# Substitutions in a minibinder against an Hpt domain-containing protein

The target is an Hpt domain-containing protein from Hyphomonadaceae, possibly just one domain of it: MGKAKPIEIITPPNVLKAKLGGPLSLNSEDAIQRAEQALENLADEFDNWLDDELCRLEAAWDAGRALNDRENQLTAVYGASHDLKGLATTYGYPLITRYADSLCKLIADEPLRQIAPANLITAHIHACRTAMRDEIKSIDHPIGVALATELEAHVSKIRATQDA

We start from this 85-residue minibinder: SLYENSLRTKEFIDRARENLILKKNMEEFGITDEELKKLLQDAIDDFEKLKSELESAPDAGSEPVKKLVKIVETLIKVAEILKNN

Predicted complex (target, then binder):
Amino acid sequence: MGKAKPIEIITPPNVLKAKLGGPLSLNSEDAIQRAEQALENLADEFDNWLDDELCRLEAAWDAGRALNDRENQLTAVYGASHDLKGLATTYGYPLITRYADSLCKLIADEPLRQIAPANLITAHIHACRTAMRDEIKSIDHPIGVALATELEAHVSKIRATQDA
Amino acid sequence: SLYENSLRTKEFIDRARENLILKKNMEEFGITDEELKKLLQDAIDDFEKLKSELESAPDAGSEPVKKLVKIVETLIKVAEILKNN
């Protein structure tokens, strides 16, 4: 007889929702917690995976300068940049995609690769690291966009000189 | 292309988060269990399609594409958990 009148008259609607939810409501709360944890774990992996890619990019650039083996150095830098270009947006950093794309354009072609200024390569890599460090996740972030525009302009200038 | 599929994957992550929010707050959003199950099944279908496309791509063996597949597999599992419970 618990259905009669007592619950509806005095009890707030939340009690009725809890009753209607019974064992299914308990299963749903467990499912929600498991789903939430899985998405949190995934998001935590994104930062770790992005940091790993940035470390690989930084190490490829730094180690090659020490070894004076520019061809192998830029091949490794290109590979890391290409992976960042493909993944950074998924990881939540669309401006890193833009910086990595600019770097790929700077060092993809053998003629440009030979003349790419070391400080411009360093600036691209630093931009990627800074965007992650400062959690610049908006594609429209004013400072991040201004930096992308500046990097791209320098790359375009070098590319135009080579094509002339 | 890898970038296009990376963008699709990002959009699917956002969709999975939105569906979780809907599940947590069904009364507030006025959504029925049947409506949510349909949204989750539609998501599963779309996620499975992207997974299949990634696995069939010419670069399917590359590390970036393997990462995308792993992400999409997680999204499918999340949607299935929410749909079936």
């Amino acid at each position: 007889m618990g259905k009669a009148k007592p619950i509806e008259i005095i009890t707030p609607p939340n009690v009725l929702k809890a009753k209607l939810g019974g064992p299914l409501s308990l299963n749903s709360e467990d499912a929600i917690q498991r789903a939430e944890q899985a998405l949190e774990n995934l998001a935590d992996e994104f930062d770790n995976w992005l940091d790993d890619e940035l470390c690989r990019l930084e190490a490829a650039w730094d180690a090659g300068r020490a070894l004076n083996d520019r061809e192998n150095q830029l091949t490794a830098v290109y590979g890391a940049s290409h992976d960042l270009k493909g993944l950074a947006t998924t990881y939540g950093y669309p401006l890193i995609t833009r910086y990595a794309d600019s770097l790929c354009k700077l060092i993809a072609d053998e003629p440009l690769r030979q003349i790419a200024p070391a400080n411009l390569i360093t600036a691209h890599i630093h931009a990627c690291r800074t965007a992650m460090r400062d959690e610049i996740k908006s594609i429209d972030h004013p400072i991040g966009v201004a930096l992308a525009t500046e990097l791209e302009a320098h790359v375009s200038k070098i590319r135009a000189t080579q094509d002339a | 292309s890898l970038y296009e599929n990376s963008l699709r994957t990002k959009e699917f992550i956002d969709r999975a988060r939105e569906n979780l929010i809907l599940k947590k707050n069904m009364e507030e959003f006025g959504i029925t269990d049947e409506e949510l199950k349909k949204l989750l099944q539609d998501a599963i279908d779309d996620f499975e399609k992207l997974k299949s496309e990634l696995e069939s791509a010419p670069d399917a063996g590359s590390e970036p594409v393997k990462k995308l597949v792993k992400i999409v597999e997680t999204l499918i599992k999340v949607a299935e958990i929410l749909k079936n419970n």

The structures we discuss, and the effect of every sequence change, are computed predictions rather than measurements.

1. Our first trial makes two substitutions in the binder, Arg17Thr and Glu27Lys. Against the starting design, the predicted binding outcome is a wash. In helix 1, Arg17 only grazes the target's Leu39 and Ala43, and threonine still grazes Leu39. In a loop, Glu27 brushes the target's Lys17, while lysine finds no lasting partner. Such marginal contacts seem to count for little, and the starting design remains the parent sequence, the one we build on.

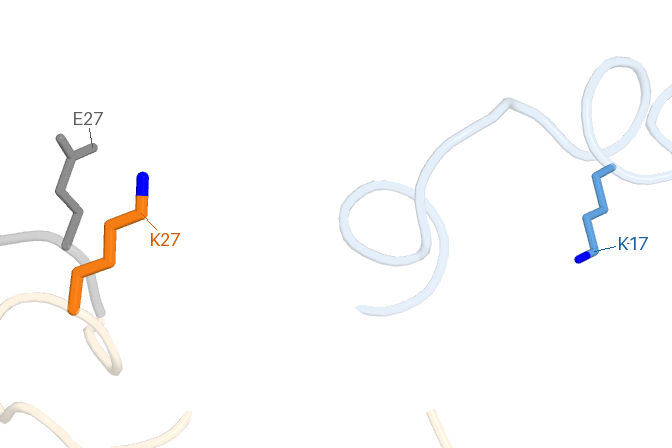
Glu27Lys is shown beside target Lys17, with the old side chain gray, the new one orange and the target residue blue. Each close-up shows one of several predicted models, with close polar atoms joined by dashes; the text goes by what most predictions agree on, which may be fewer bonds.

2. Next come Asp33Glu and Leu40Ile, which are predicted to leave the binder holding the target about as tightly. Both sit in helix 2, and neither position makes a stable contact with the target before or after. An acid stays an acid and a hydrophobic residue stays hydrophobic, so the interface presumably has little to notice. We keep neither.

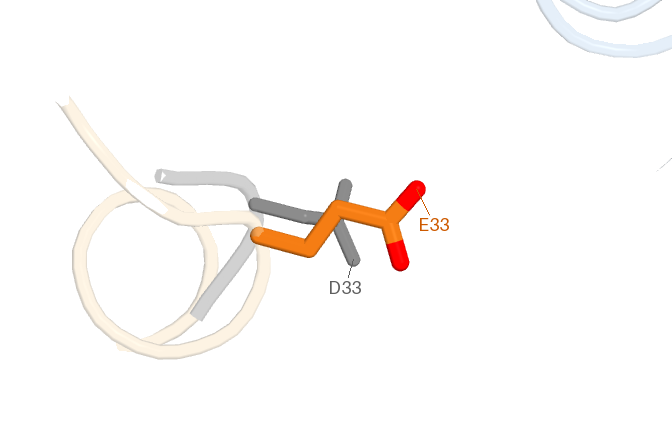
Asp33Glu is shown with no target residue near enough to draw.

3. Grafting Lys67Tyr and Ile81Tyr onto the parent sequence greatly loosens its predicted grip. These residues lie toward opposite ends of helix 3, Lys67 against the target's Trp49 and Ile81 against its Ala31 and Arg34. The variant docks differently, with Tyr67 on target Leu42 and Tyr81 on target Leu24. Perhaps one or both rings are too bulky for the original arrangement. The parent sequence stands.

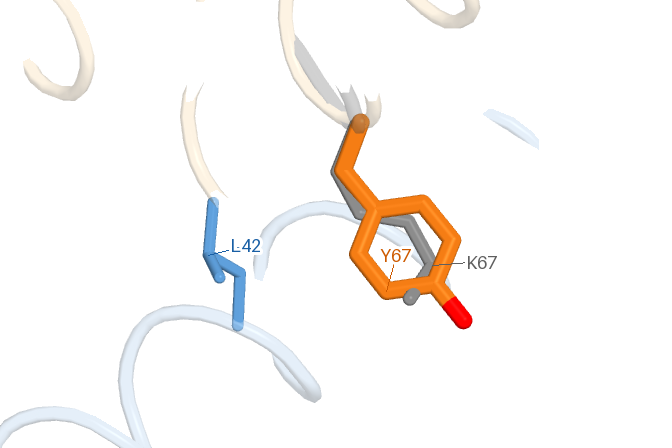
Lys67Tyr is shown near target Leu42, with the old binder laid onto the new pose.

4. Now we test Tyr3Leu with Lys67Glu, and the computed verdict is strongly detrimental. In the parent sequence, Tyr3 of helix 1 rests on the target's Thr97, and Lys67 on its Trp49. The variant cannot be placed reliably, so we have no new contacts to read. Glutamate may be repelled by the target's Asp52 and Glu53, about a helical turn from Trp49, though losing the tyrosine ring could also matter. Both substitutions are dropped.

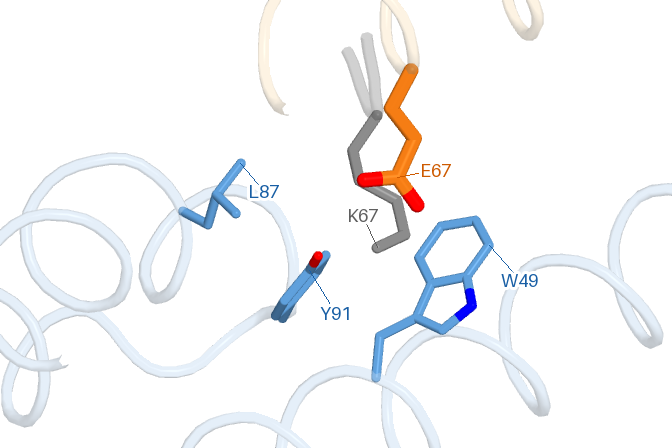
Lys67Glu is overlaid on the parent pose, with target Trp49, Leu87 and Tyr91.

5. Given Ile13Leu and Lys67Arg, binding is expected to improve. In helix 1, Leu13 sits against the target's Phe46, as isoleucine does. Arg67 keeps the contact with target Trp49 and adds salt bridges to target Asp52 and Glu53. Arginine suits such a site because its flat, positively charged end can lie against a ring while pairing with acids. Elsewhere, binder Tyr3 gains target Gly86 and binder Thr74 gains target Ala38, while binder Thr9 loses target Thr90. The salt bridges are a plausible reason for the gain, but we cannot separate them from the effect of Leu13. Both substitutions enter the parent sequence.

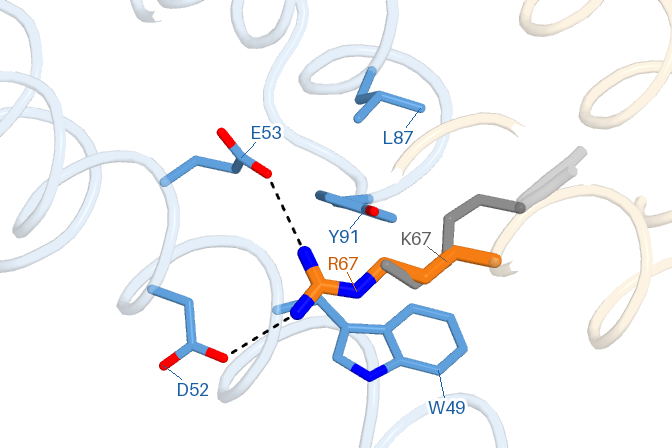
Lys67Arg is shown among target Trp49, Asp52, Glu53, Leu87 and Tyr91.

6. With Glu55Gln and Lys70Leu, the binder is predicted to hold the target more firmly. Position 55, in helix 2, has no regular partner on the target in either form. Position 70, in helix 3, meets the target's Trp49 in both, and leucine may offer that ring a better nonpolar surface than flexible, charged lysine does. Binder Ser6 also gains packing against target Gly86, while binder Arg67 gives up its bridge to target Glu53. The gain belongs to the pair, and we carry both forward.

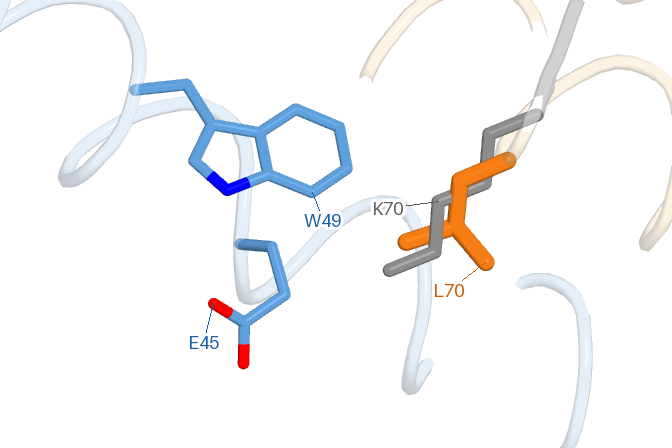
Lys70Leu is shown beside target Glu45 and Trp49.

7. For Lys23Phe with Ile71Ala, compared with this new parent sequence, the predicted binding outcome is a large loss. Lys23, in helix 1, normally leans on the target's Ile32, while Ile71, in helix 3, nestles among its Leu42, Phe46 and Trp49. No dependable complex emerges for the variant. Alanine would probably leave a hollow in that hydrophobic cluster, although the phenylalanine may share the blame. Neither is kept.

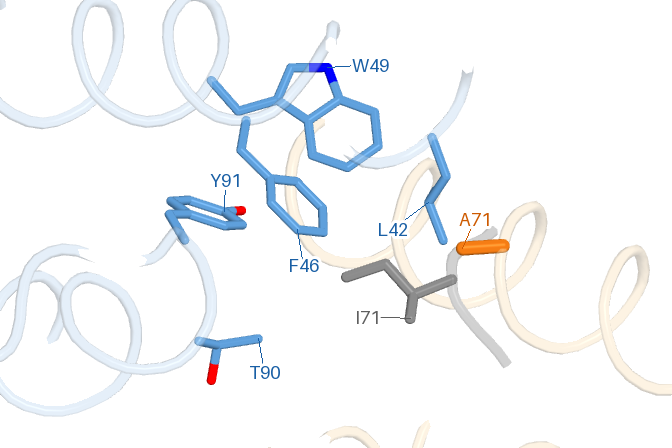
Ile71Ala is overlaid on the parent pose, with target residues including Leu42, Phe46 and Trp49.

8. Pro64Asp and Val78Met are expected to leave the design binding far less tightly. Both are in helix 3, where Pro64 contacts the target's Leu87 and Val78 fits against its Ala35 and Leu39. Where the variant would sit is uncertain. Aspartate would bring a charge up to a nonpolar residue, and methionine may be too long for the space valine fills. Either could do the damage, and we discard both.

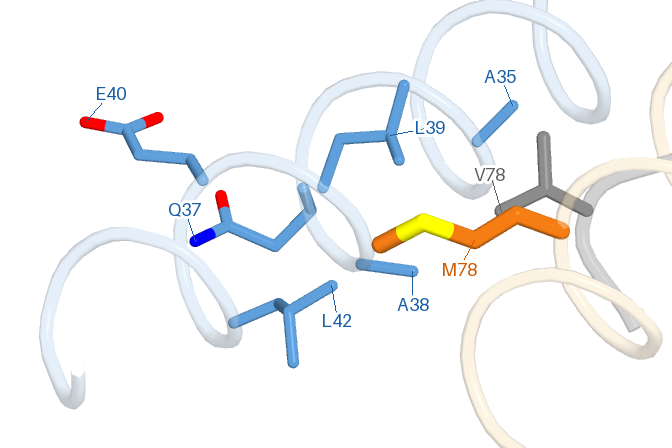
Val78Met is overlaid on the parent pose, with target residues including Ala35, Ala38 and Leu39.

9. Putting Lys24Tyr and Leu75Phe into the parent sequence sharply weakens its modelled grip. Lys24, in helix 1, lies along the target's Ile32 and Glu36 and forms a salt bridge with the latter. Leu75, in helix 3, only skims target Leu39. We get no trustworthy placement for the variant, but tyrosine cannot supply that positive charge, and phenylalanine might crowd the interface or the binder's own core. The parent sequence is unchanged.

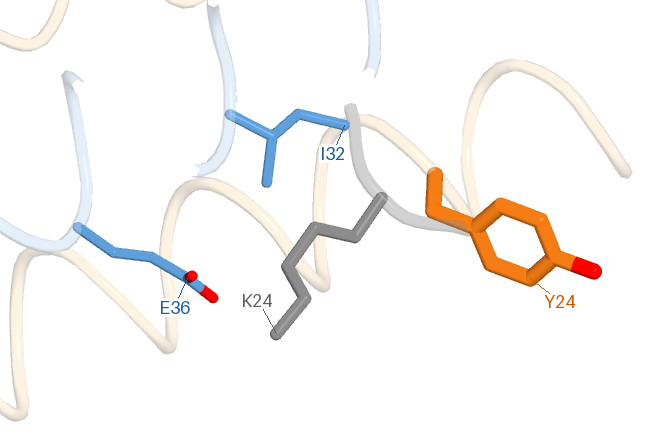
Lys24Tyr is overlaid on the parent pose, with target Ile32 and Glu36.

10. We turn to Leu13Asn with Leu82Lys, and the predicted verdict is severely detrimental. Leu13 normally covers the target's Phe46, and Leu82, late in helix 3, covers its Ile32 and Ala35. The variant finds no convincing position on the target. Each substitution puts a polar group where a leucine meets nonpolar surface, which probably means shedding water with little in return. We take neither forward.

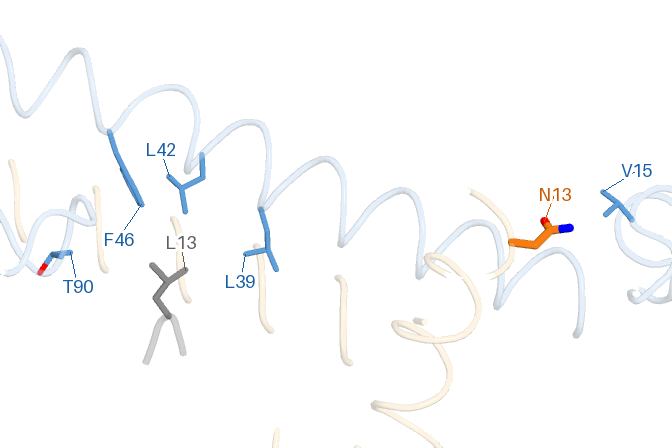
Leu13Asn is overlaid on the parent pose, with target residues including Leu39, Leu42 and Phe46.

11. Given Leu82Ile and Asn85Val, the expected binding is essentially unaltered. Ile82 only brushes the target's Ala31 and Ala35, where leucine sits firmly against Ile32 and Ala35. At the binder's tip, Asn85 touches target Ala31 and makes a backbone hydrogen bond to target Ser28; valine trades that bond for packing across target Asn27, Ser28 and Ala31. Binder Leu20 also gains target Ala35, while binder Ser6 loses packing against target Gly86 and Leu87. These changes may simply cancel, and we stay with the parent sequence.

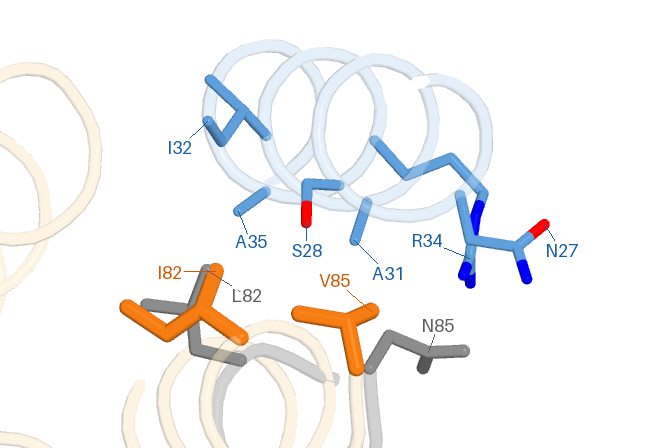
Asn85Val and Leu82Ile are shown with target residues including Asn27, Ser28, Ala31, Ile32 and Ala35.

12. With Leu13Gln and Leu82Phe, the binder is predicted to hold the target much less firmly. No reliable structure tells us what replaces the leucines' contacts with the target's Phe46, Ile32 and Ala35. Glutamine again puts an amide at a hydrophobic site. Phenylalanine keeps position 82 nonpolar but may be too large there. Because both positions change together once more, we cannot say which is the sensitive one. Both leucines stay.

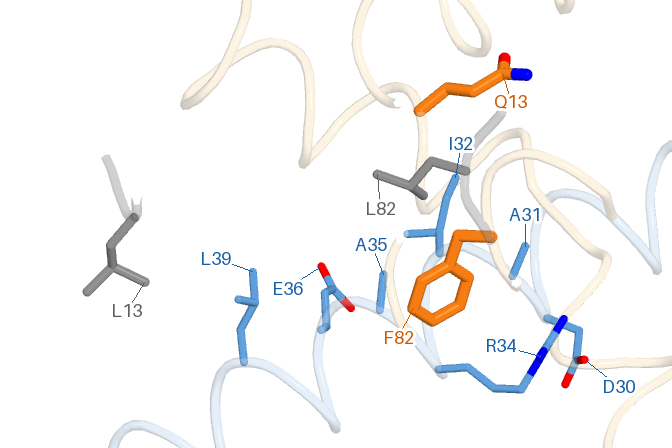
Leu13Gln and Leu82Phe are overlaid on the parent pose, with target residues including Ile32, Ala35 and Leu39.

13. For Leu2Met with Leu70Asp, set against the parent sequence, the computed binding outcome is a heavy loss. Leu2, at the start of helix 1, normally touches the target's Asp83 and Leu87, and Leu70 rests on its Trp49. The variant's docking is unresolved. Methionine is a fairly mild replacement, so we might suspect the short, charged aspartate beside a tryptophan with acidic neighbours, but this trial does not isolate it. We drop both.

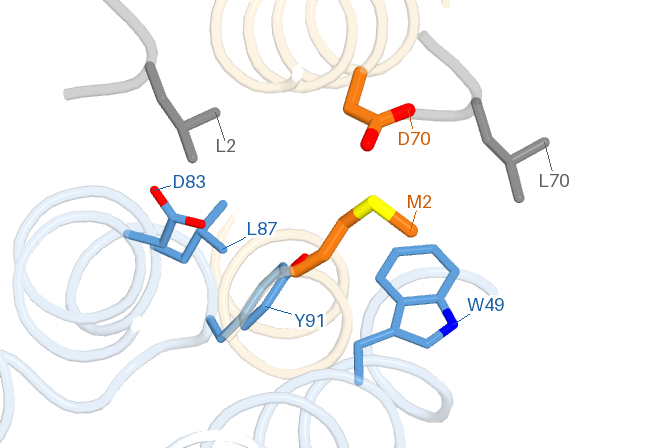
Leu2Met and Leu70Asp are overlaid on the parent pose, with target Trp49, Asp83, Leu87 and Tyr91.

14. Lys23Gln and Ile81Thr are predicted to leave binding about as tight as before. Gln23 rests on the target's Ile32 just as lysine does, suggesting that the charge is dispensable here. Thr81 keeps target Ala31 and also reaches target Arg34. Binder Leu68 loses target Leu87, and binder Asn85 loses its backbone hydrogen bond to target Ser28, apparently at little net cost. The pair is tolerated, but we do not adopt it.

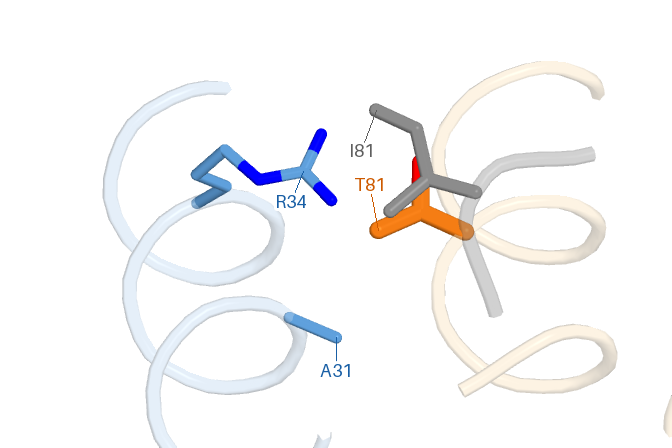
Ile81Thr is shown beside target Ala31 and Arg34.

15. Grafting Tyr3Glu and Thr74Val onto the parent sequence leaves its predicted grip roughly unchanged. Tyr3 lies against the target's Lys85 and Gly86; glutamate keeps Gly86 and forms a salt bridge with Lys85. In helix 3, Val74 meets target Ala38 and Leu42, as the similarly shaped threonine does. Meanwhile, binder Ser6 loses packing against target Gly86 and Leu87, and binder Leu68 also loses Leu87, which may offset the new bridge. Neither substitution is carried forward.

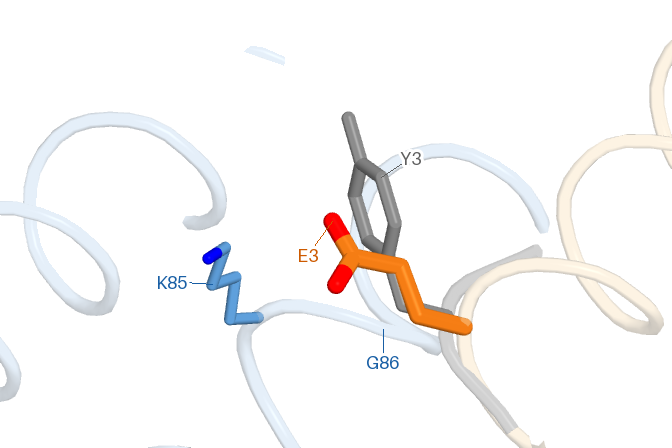
Tyr3Glu is shown beside target Lys85 and Gly86.

16. We test Arg67Lys with Leu70Lys, restoring both starting lysines, and the computed verdict is detrimental. Lys67 still touches the target's Trp49 but lacks the bridge to its Asp52, and Lys70 makes no persistent contact. Farther off, binder Leu2 moves from target Asp83 and Leu87 to Gly86, binder Pro64 gains target Asp83, and binder Tyr3 loses target Lys85. Since the binder's Leu13 and Gln55 remain, this trial shows that Arg67 and Leu70 contribute as a pair, without telling us the share of each. We keep the arginine and the leucine.

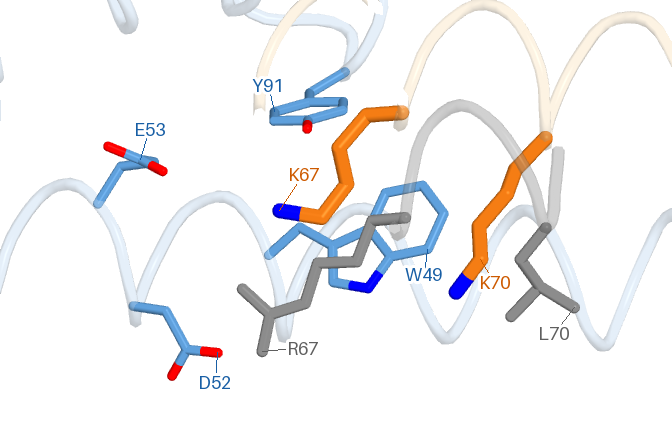
Arg67Lys and Leu70Lys are shown with target Trp49, Asp52, Glu53 and Tyr91.

17. Given Arg67Tyr and Ile81Lys, binding is expected to be greatly diminished. The variant has no well-defined place on the target, so we reason from the old contacts. Tyrosine might still meet the target's Trp49, but it cannot replace arginine's salt bridge to Asp52. Lysine would put a charge against target Ala31, close to the like charge of target Arg34. Either could hurt, and neither is kept.

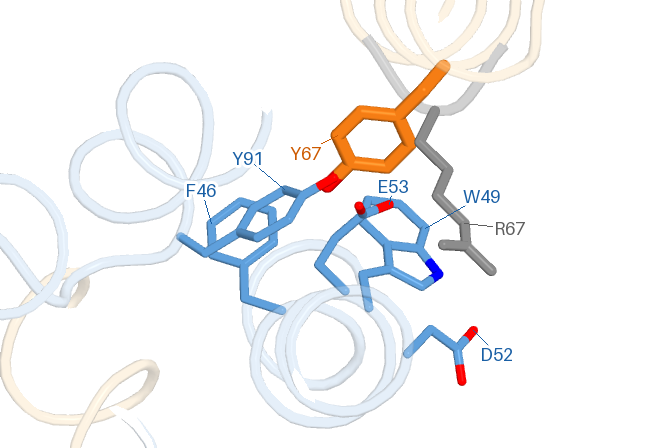
Arg67Tyr is overlaid on the parent pose, with target residues including Trp49, Asp52 and Glu53.

The best design overall is the one from trial 6. It carries Ile13Leu, Glu55Gln, Lys67Arg and Lys70Leu, has a confidently modelled interface, and is predicted to bind better than the starting design.

Here is its sequence: SLYENSLRTKEFLDRARENLILKKNMEEFGITDEELKKLLQDAIDDFEKLKSELQSAPDAGSEPVKRLVLIVETLIKVAEILKNN

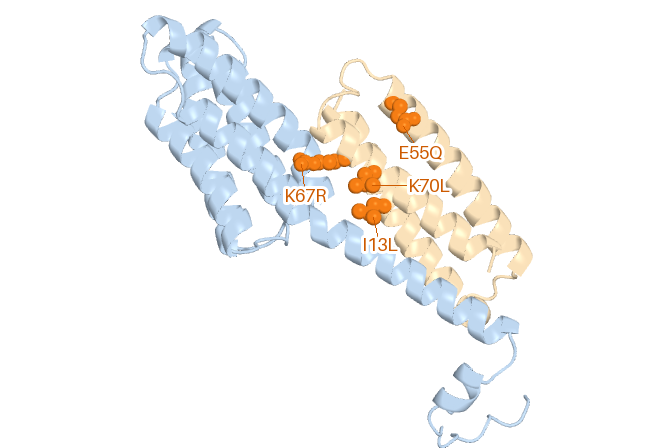
The whole final complex is shown with the target pale blue, the binder pale orange and the side chains that differ from the start as orange spheres.

So what does this target want from a binder? The predictions favor a largely hydrophobic face built from helices 1 and 3. At its centre, binder Ile71 fits among target Leu42, Phe46 and Trp49, and binder Leu13 joins it on Phe46. The binder's Leu20, Val78 and Leu82 continue that face over the target's Ile32, Ala35 and Leu39. At the other end, binder Leu2, Pro64 and Leu68 gather around target Leu87, while binder Ser6 hydrogen-bonds to target Gly86 and Thr90.

Around this face, the predictions favor long, positive side chains that both pack and reach an acid: binder Arg67 with target Trp49 and Asp52, and binder Lys24 with target Ile32 and Glu36. Our best-supported choice is arginine at binder position 67 together with leucine at 70. There is more freedom at binder positions 3, 17, 23, 74, 81 and 85, each of which accepts at least one alternative with little predicted change.

What the predictions appear to disfavor in the binder is shrinking Ile71, putting polar or charged groups at 13, 64, 70 or 82, removing the positive charge at 24 or 67, and adding bulk along the contact face of helix 3. Each of those warnings comes from paired substitutions, so treat it as a likely explanation rather than a settled rule for a single position.